# Tuning a minibinder against a cupin domain protein

The target is an (S)-ureidoglycine aminohydrolase cupin domain-containing protein from Gammaproteobacteria.

Target sequence: MNIEKLIDVNQQNAEKEVYLPDQEKIASGNPEQGIWNVFSSKDEKFNAGIWDSQAGKWQVSYSEDEYCVILEGGSIIHDKDGNTKTVKAGDHFMVPAGFSGDWEVPNYCKKSM

Starting minibinder: DAELDRLFAQAEEAKANKENVEELFEALYRILRRAAGQSGAEIFRFHRRIRELLSPDELRRYRAFVRAQ

Structure prediction before any mutation:
Amino acid sequence: MNIEKLIDVNQQNAEKEVYLPDQEKIASGNPEQGIWNVFSSKDEKFNAGIWDSQAGKWQVSYSEDEYCVILEGGSIIHDKDGNTKTVKAGDHFMVPAGFSGDWEVPNYCKKSM
Amino acid sequence: DAELDRLFAQAEEAKANKENVEELFEALYRILRRAAGQSGAEIFRFHRRIRELLSPDELRRYRAFVRAQ
């Protein structure tokens, strides 16, 4: 296989799709989000791309593990007990399956996932 | 997620009836918004599935529809 078959995970290699979470799940702001789906394996078990969001806060509920690398801006992740985790550009972390709470973007966030 | 799979199956049936493309796009957008509250994996699965469901022209029109929302 030739090196030219490697795929850069960047915004130039996918079309952006813009959306909002369901309105009943939005706690504040207008968190318009973008997704760039750069790569999906044939069995769909592995995906890679870029995601971003405008300022807002919305409910999340993870049924699968997600590896996150923050590329720009940051987020504040809230659990159901009121604890928070703040993440910023350069941070990387896992959201394990079964986590639920709120995801807050104070200004802007872009991440690879 | 079983609910997202069921909703997508309904959208596939609606595709067979091309007479109402706007209702199809609304249904697909609703599925995307639900997936956005789940995980990145569900968003990626949705994106791949609509590429298989829609022709290149329909996909362009769907993306324009989403941008207008």

However plausible they look, all structures and binding effects here are computed, not measured.

## Step 1: p.Gly40Pro

Q: What does p.Gly40Pro do at the start of the binder's third helix?

A: It is expected to hurt. Gly40 makes a backbone hydrogen bond to target Glu66, whereas the variant cannot be placed reliably on the target. Proline lacks an amide hydrogen to donate, which may contribute. The starting design remains the parent sequence.

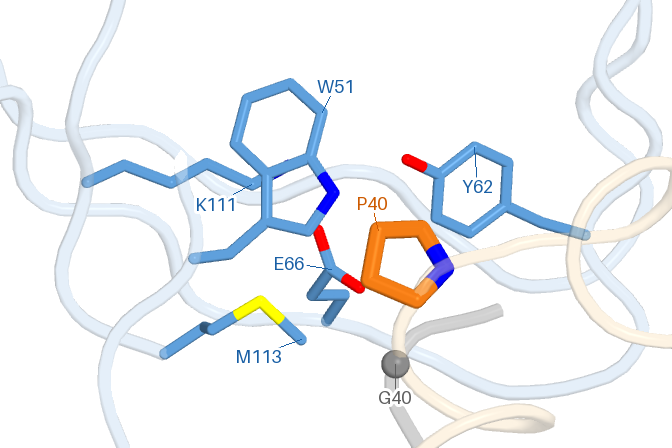
Close-up of p.Gly40Pro, with the old residue gray, the new one orange, and target residues including Trp51, Tyr62 and Glu66 blue. Throughout, dashed lines are the polar contacts of just the one model drawn; the discussion ignores those that don't recur across predictions.

## Step 2: p.Gly37Leu + p.Ala41Lys

Q: How does p.Gly37Leu + p.Ala41Lys, flanking the loop between helices 2 and 3, fare?

A: The pair underperforms in silico. Binder Gly37 shares a backbone hydrogen bond with target Ser61, and Ala41 grazes target Asn47, Glu64 and Glu66. The variant has no convincing binding mode, perhaps through crowding, though either change could be responsible.

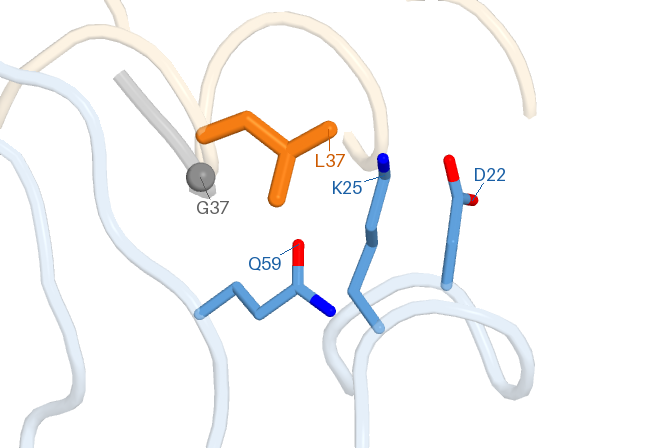
The p.Gly37Leu change beside target Asp22, Lys25 and Gln59.

## Step 3: p.Glu52Arg

Q: What follows from p.Glu52Arg, a charge reversal in helix 3?

A: Predicted affinity is about the same. Glu52 has no lasting target contact, while arginine forms a salt bridge with target Glu44. Exposed ion pairs compete with water, which may explain the lack of benefit. The change is not kept.

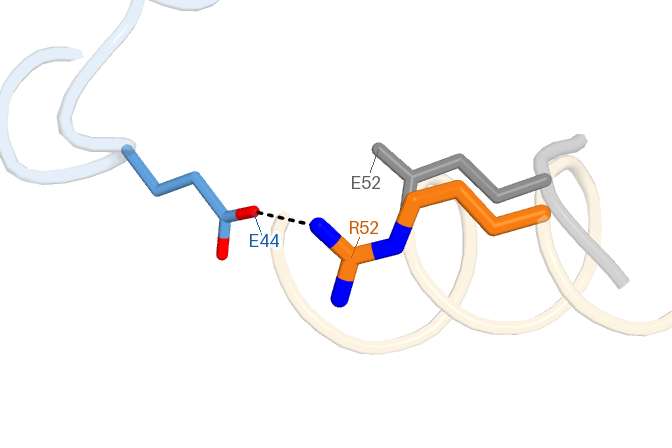
The p.Glu52Arg change with target Glu44.

## Step 4: p.Arg33Asp + p.Ile50Val

Q: What happens with p.Arg33Asp + p.Ile50Val, in helices 2 and 3?

A: Predicted binding is weaker, and the variant's placement is uncertain. Binder Arg33 lies along target Leu20, Pro21 and Asp22, forming a salt bridge with the last, so an aspartate could be repelled. Binder Ile50 has no persistent target contact, but its replacement may also matter.

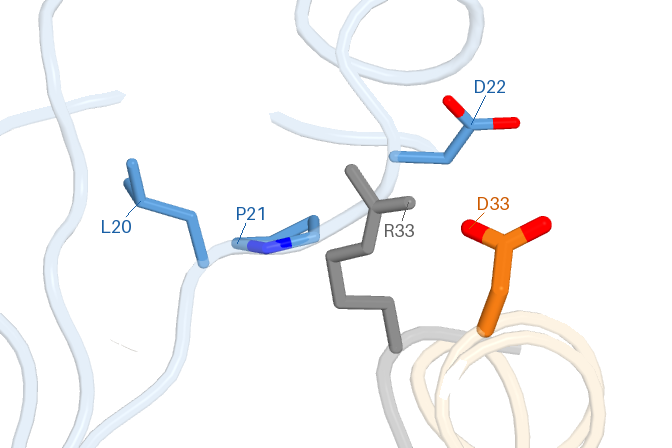
The p.Arg33Asp change near target Leu20, Pro21 and Asp22.

## Step 5: p.Leu32Arg

Q: How does the binder respond to p.Leu32Arg in helix 2?

A: Predicted affinity is lower. Leu32 rests against target Tyr19, and with arginine no dependable complex emerges. That aromatic ring probably favors a compact hydrophobic partner here over a long, charged one.

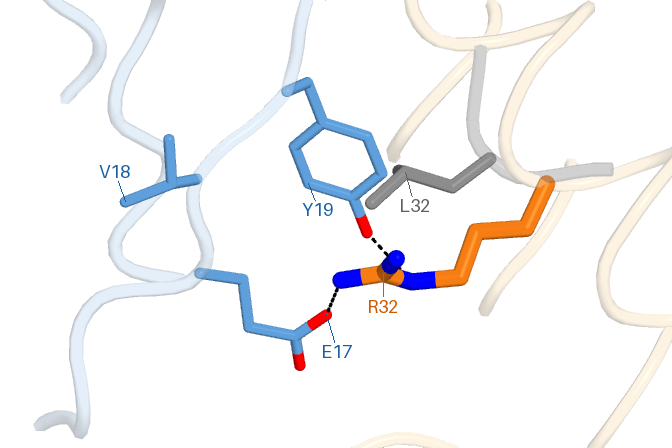
The p.Leu32Arg change alongside target Glu17, Val18 and Tyr19.

## Step 6: p.Gly37Thr + p.Phe44Met

Q: What comes of p.Gly37Thr + p.Phe44Met, in helices 2 and 3?

A: This pair outperforms the parent sequence in silico, and both changes are carried forward. Thr37 preserves the backbone bond to target Ser61 and adds packing against target Lys25. Like phenylalanine, Met44 contacts target Ile35, Asn37, Asn47, Ala48 and Met113 and bonds to Asn37 through its backbone, though it gives up target Gly49.

New hydrogen bonds also link binder Tyr29, Gln38 and Ser39 to target Leu20, Ser63 and Glu64, respectively. Threonine's added surface or methionine's flexibility may improve the fit, but their contributions cannot be separated.

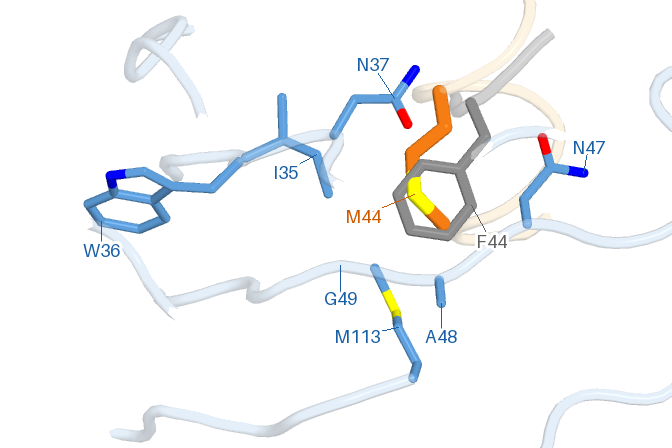
The p.Phe44Met change among target residues including Ile35, Asn37, Asn47 and Met113.

## Step 7: p.Gly40Pro

Q: How does p.Gly40Pro behave in the new parent sequence?

A: It again underperforms in silico. The backbone of Gly40 still bonds to target Glu66, and the proline variant again lacks a well-defined position on the target. The neighboring changes apparently do not make its rigid ring acceptable.

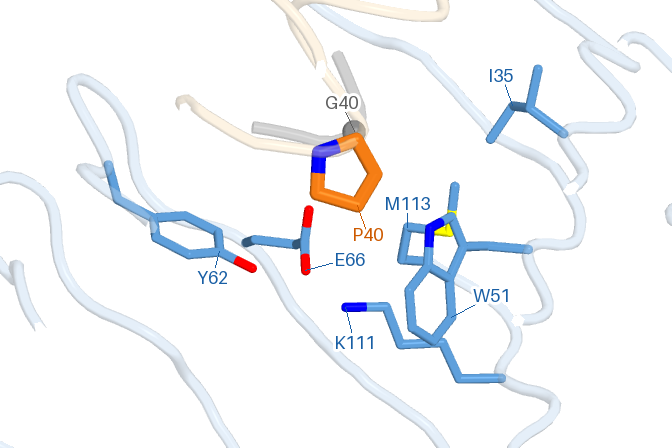
The p.Gly40Pro change with target residues including Ile35, Tyr62 and Glu66.

## Step 8: p.Arg48Ala

Q: What is the effect of trimming a helix 3 side chain with p.Arg48Ala?

A: The trim is expected to hurt. Arg48 forms a salt bridge with target Glu44 and a hydrogen bond to the backbone of target Ser41, whereas alanine only brushes target Asn37 and Ser40. Binder Arg49 takes over the salt bridge, but that seems insufficient, with binder Tyr29, Gln38 and Arg51 also losing contacts.

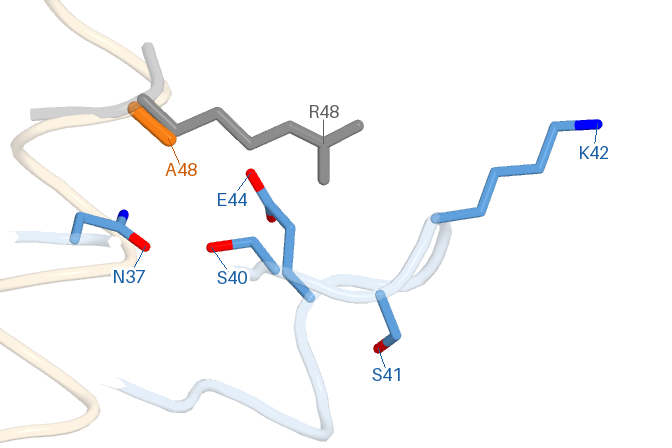
The p.Arg48Ala change near target Asn37, Ser40, Ser41 and Glu44.

## Step 9: p.Leu32Ile

Q: What does swapping isomers in helix 2, p.Leu32Ile, do?

A: Predicted binding is much stronger, and this becomes the parent sequence. Both side chains lean on target Tyr19, so the local contact does not explain the gain.

Elsewhere, binder His47 picks up target Tyr19 and Ile35, and binder Arg49 forms a salt bridge with target Glu44, while binder Gln38 and Arg51 lose contacts. Isoleucine branches closer to the backbone and may subtly reseat the helices.

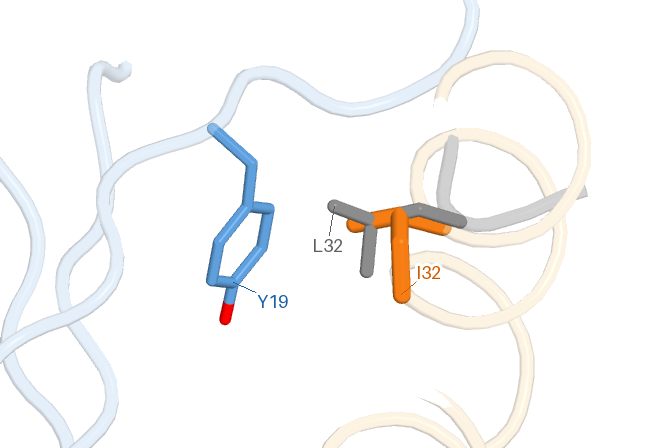
The p.Leu32Ile change beside target Tyr19.

## Step 10: p.Arg33Leu + p.Arg45Met

Q: How does p.Arg33Leu + p.Arg45Met, making helices 2 and 3 more hydrophobic, turn out?

A: Predicted affinity is far lower, with no trustworthy arrangement of the complex. Binder Arg33 covers target Leu20 through Asp22 and shares a backbone bond with Asp22. Binder Arg45 bonds to the backbone of target Glu44 and pairs with target Glu64. Removing positive charge beside these acidic residues is a likely cause, though neither change is isolated.

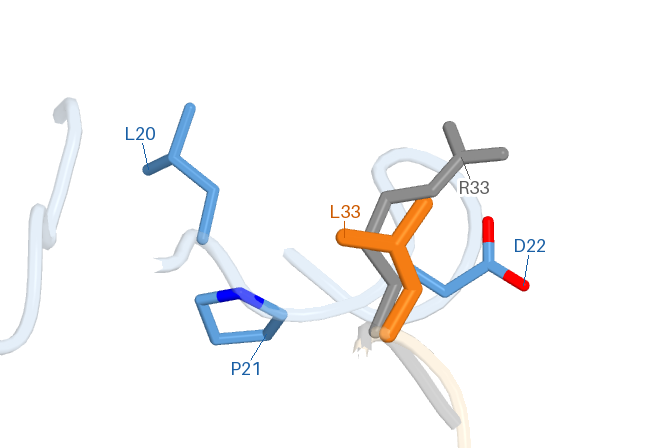
The p.Arg33Leu change with target Leu20, Pro21 and Asp22.

## Step 11: p.Met44Glu

Q: What happens when helix 3 carries p.Met44Glu?

A: The change is expected to hurt badly. Met44 nestles among target Ile35, Asn37, Asn47, Ala48 and Met113, while the glutamate variant finds no reliable fit. This partly hydrophobic pocket accommodates phenylalanine or methionine, but burying a negative charge there is probably costly.

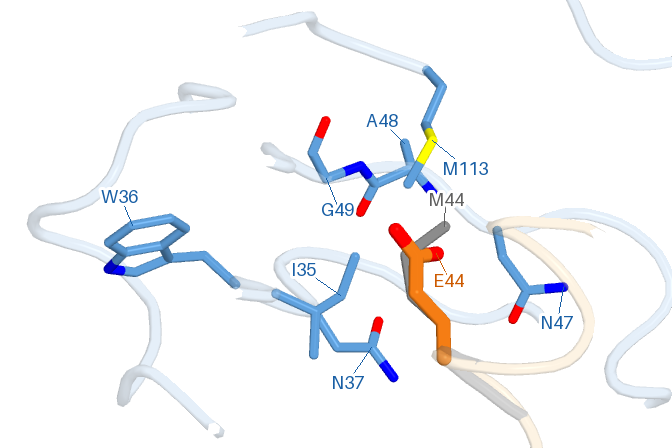
The p.Met44Glu variant laid onto the parent sequence's pose, with target residues including Ile35, Ala48 and Met113.

## Step 12: p.Arg45Asn

Q: What does p.Arg45Asn, one position further along, bring?

A: Predicted binding is weaker. Asparagine retains the packing and hydrogen bond with target Glu44 and adds a bond to target Asn47. However, target Glu64 loses both its salt bridge with the arginine and its hydrogen bond with binder Ser39. A neutral bond seems a poor substitute for these.

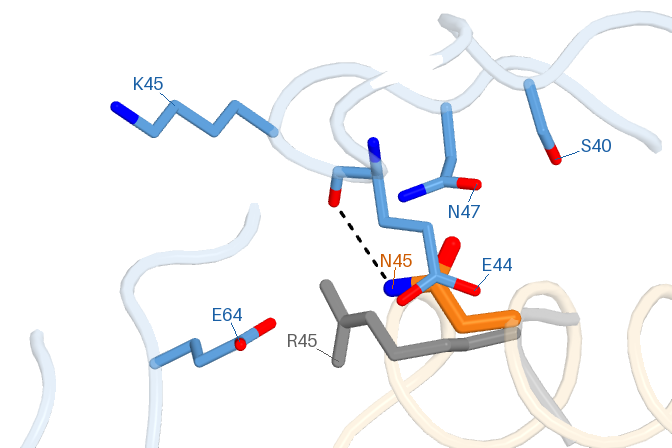
The p.Arg45Asn change near target Glu44, Asn47 and Glu64.

## Step 13: p.Gly40Gln + p.Ile43Val

Q: How does the helix 3 pair p.Gly40Gln + p.Ile43Val compare with the parent sequence?

A: It underperforms in silico. Gln40 keeps the backbone bond to target Glu66, adds packing that includes target Trp51 and Met113, and hydrogen-bonds to target Tyr62 and Lys111. Val43, like isoleucine, touches target Tyr19 and Ile35. These richer contacts do not explain the result. Burying a polar glutamine or shortening the isoleucine could each carry a cost.

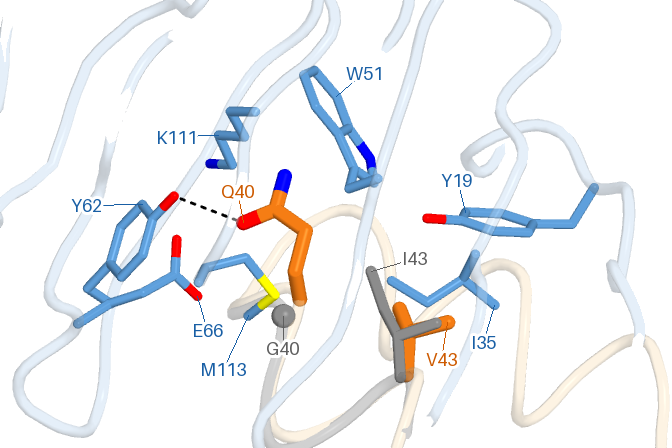
The p.Gly40Gln + p.Ile43Val pair with target residues including Tyr19, Ile35, Tyr62 and Lys111.

## Step 14: p.His47Ser

Q: What results from p.His47Ser, midway along helix 3?

A: Predicted affinity is lower. The histidine sits against target Glu17, Tyr19 and Ile35, but serine scarcely reaches Glu17 and Ile35. It is probably too small to cover the surface that the ring spans.

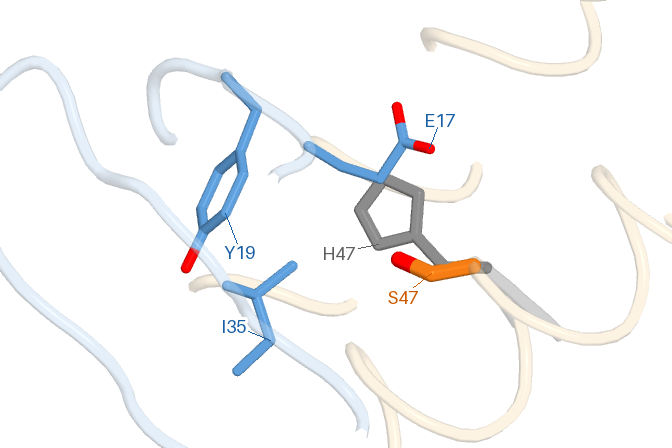
The p.His47Ser change beside target Glu17, Tyr19 and Ile35.

## Step 15: p.Thr37Glu + p.Ile43Met

Q: Where does p.Thr37Glu + p.Ile43Met, in helices 2 and 3, lead?

A: Predicted binding is much weaker, and the variant cannot be positioned with confidence. Binder Thr37 meets target Lys25 and Ser61, while binder Ile43 fits against target Tyr19 and Ile35. Glutamate might be repelled by nearby target Asp22, or methionine might fit less snugly than branched isoleucine. Both remain possible.

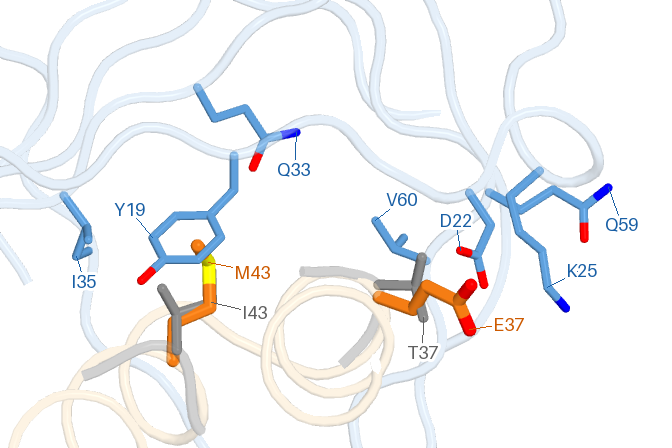
The p.Thr37Glu + p.Ile43Met pair with target residues including Tyr19, Asp22, Lys25 and Ile35.

## Step 16: p.Arg63Thr

Q: What does p.Arg63Thr do in helix 4?

A: It underperforms by a wide margin in silico. Arg63 forms salt bridges with target Glu15 and Glu17, whereas threonine makes no sustained contact. This acidic patch appears to need the reach and positive charge that arginine supplies.

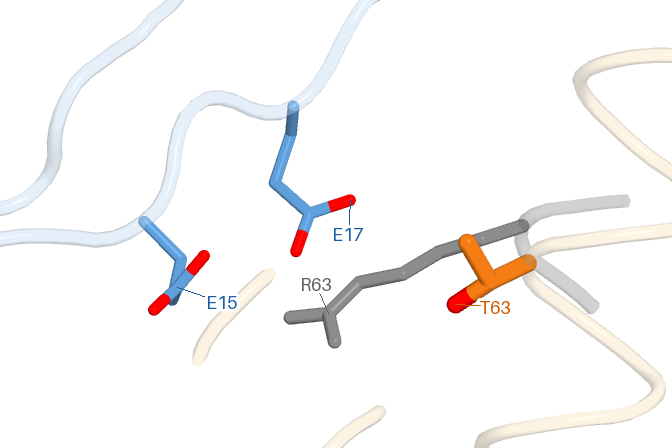
The p.Arg63Thr change with target Glu15 and Glu17.

## Step 17: p.Gly40Pro + p.Ala41Ser

Q: How does p.Gly40Pro + p.Ala41Ser fare at the start of helix 3?

A: The combination is expected to hurt. Pro40 presses against target Trp51, Tyr62, Glu66 and Met113 but lacks glycine's backbone bond to Glu66. Ser41 only skims target Glu64, where alanine had packed, and binder Arg63 loses its salt bridge with target Glu15. The missing backbone bond fits all the proline results, although serine may contribute here.

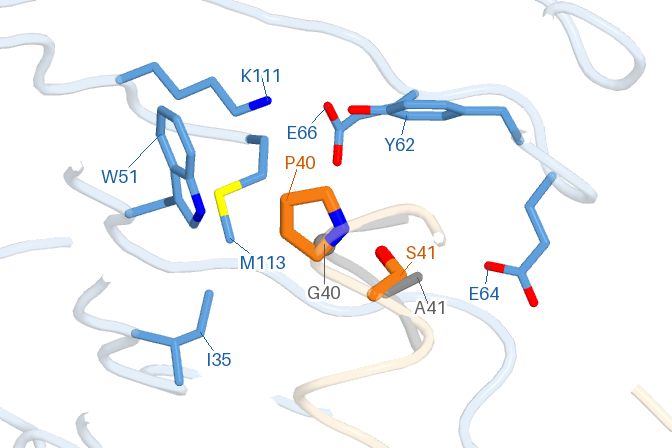
The p.Gly40Pro + p.Ala41Ser pair near target Trp51, Tyr62, Glu64 and Glu66.

## Step 18: p.Thr37Phe + p.His47Lys

Q: What is the effect of p.Thr37Phe + p.His47Lys, in helices 2 and 3?

A: Predicted affinity is far lower, and no credible bound structure emerges. Phenylalanine may be too bulky where Thr37 meets target Lys25, and lysine may poorly imitate the flat His47 ring against target Tyr19 and Ile35. Either or both could account for the drop.

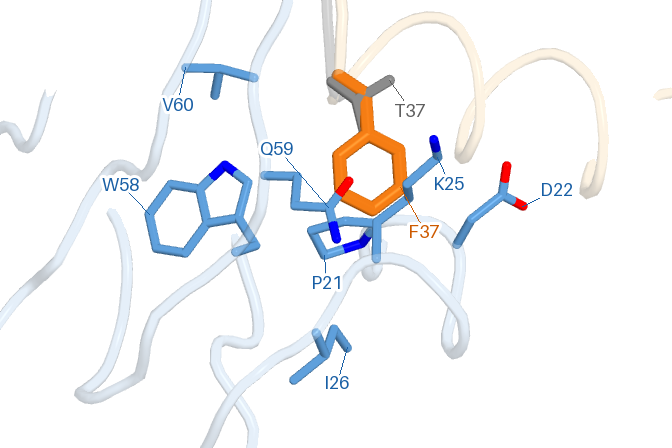
The p.Thr37Phe change laid onto the parent sequence's pose, with target residues including Lys25, Trp58 and Gln59.

## Step 19: p.Ala36Val

Q: How does the binder respond to p.Ala36Val in helix 2?

A: Predicted binding is much weaker. Valine touches target Tyr19 and Pro21 as alanine does, but binder Tyr29 and Arg33 lose their hydrogen bonds to the target backbone at Leu20 and Asp22. The extra bulk may wedge helix 2 away, and valine is also less suited to helices.

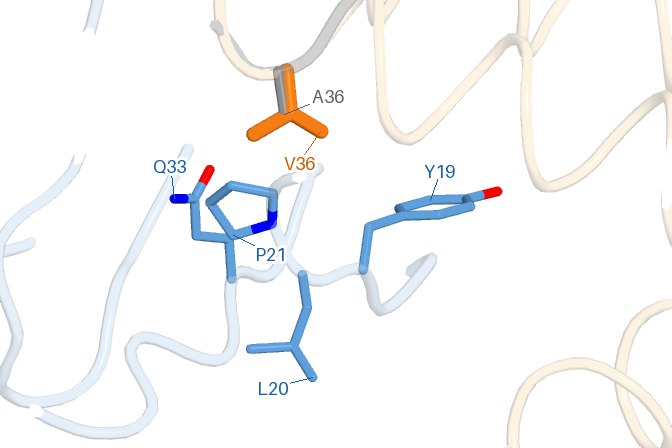
The p.Ala36Val change beside target Tyr19, Leu20, Pro21 and Gln33.

## The resulting design

The best design comes from step 9 and carries p.Leu32Ile + p.Gly37Thr + p.Phe44Met. Its predicted affinity is far higher than the starting design's, and its interface is modelled with confidence.

Final minibinder: DAELDRLFAQAEEAKANKENVEELFEALYRIIRRAATQSGAEIMRFHRRIRELLSPDELRRYRAFVRAQ

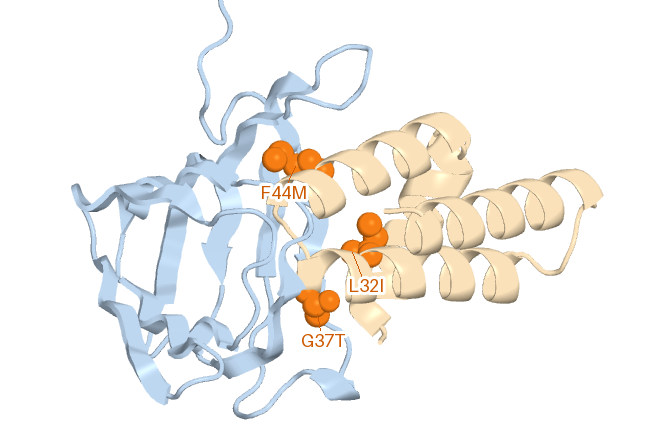
The whole final complex, with the target pale blue, the binder pale orange, and side chains that differ from the start as orange spheres.

## What this target wants from a binder

The predictions favor a closely fitted, largely hydrophobic center around target Tyr19 and Ile35. On the binder, that means isoleucine at 32, a small alanine at 36 and a histidine ring at 47, accompanied by Tyr29 and Ile43. Position 44 suits a large nonpolar side chain. Methionine there and threonine at 37 are supported as a pair, without separate evidence for either.

Around that center, the predictions favor long, positive side chains facing the target's acidic residues. Binder Arg63 pairs with target Glu15 and Glu17, Arg45 reaches target Glu64, and Arg48 bonds to the backbone of target Ser41, near target Glu44. Binder Arg33, beside target Asp22, also looks worth keeping, though it is only replaced alongside other changes. At binder position 40, glycine with its backbone bond to target Glu66 remains the best option seen.

The modelled results argue against arginine at 32, glutamate at 44, proline at 40, extra bulk at 36, and shorter side chains at 45, 47, 48 or 63. They also caution against adding contacts for their own sake, since neither a new salt bridge from position 52 nor a variant with more packing at 40 raises predicted affinity.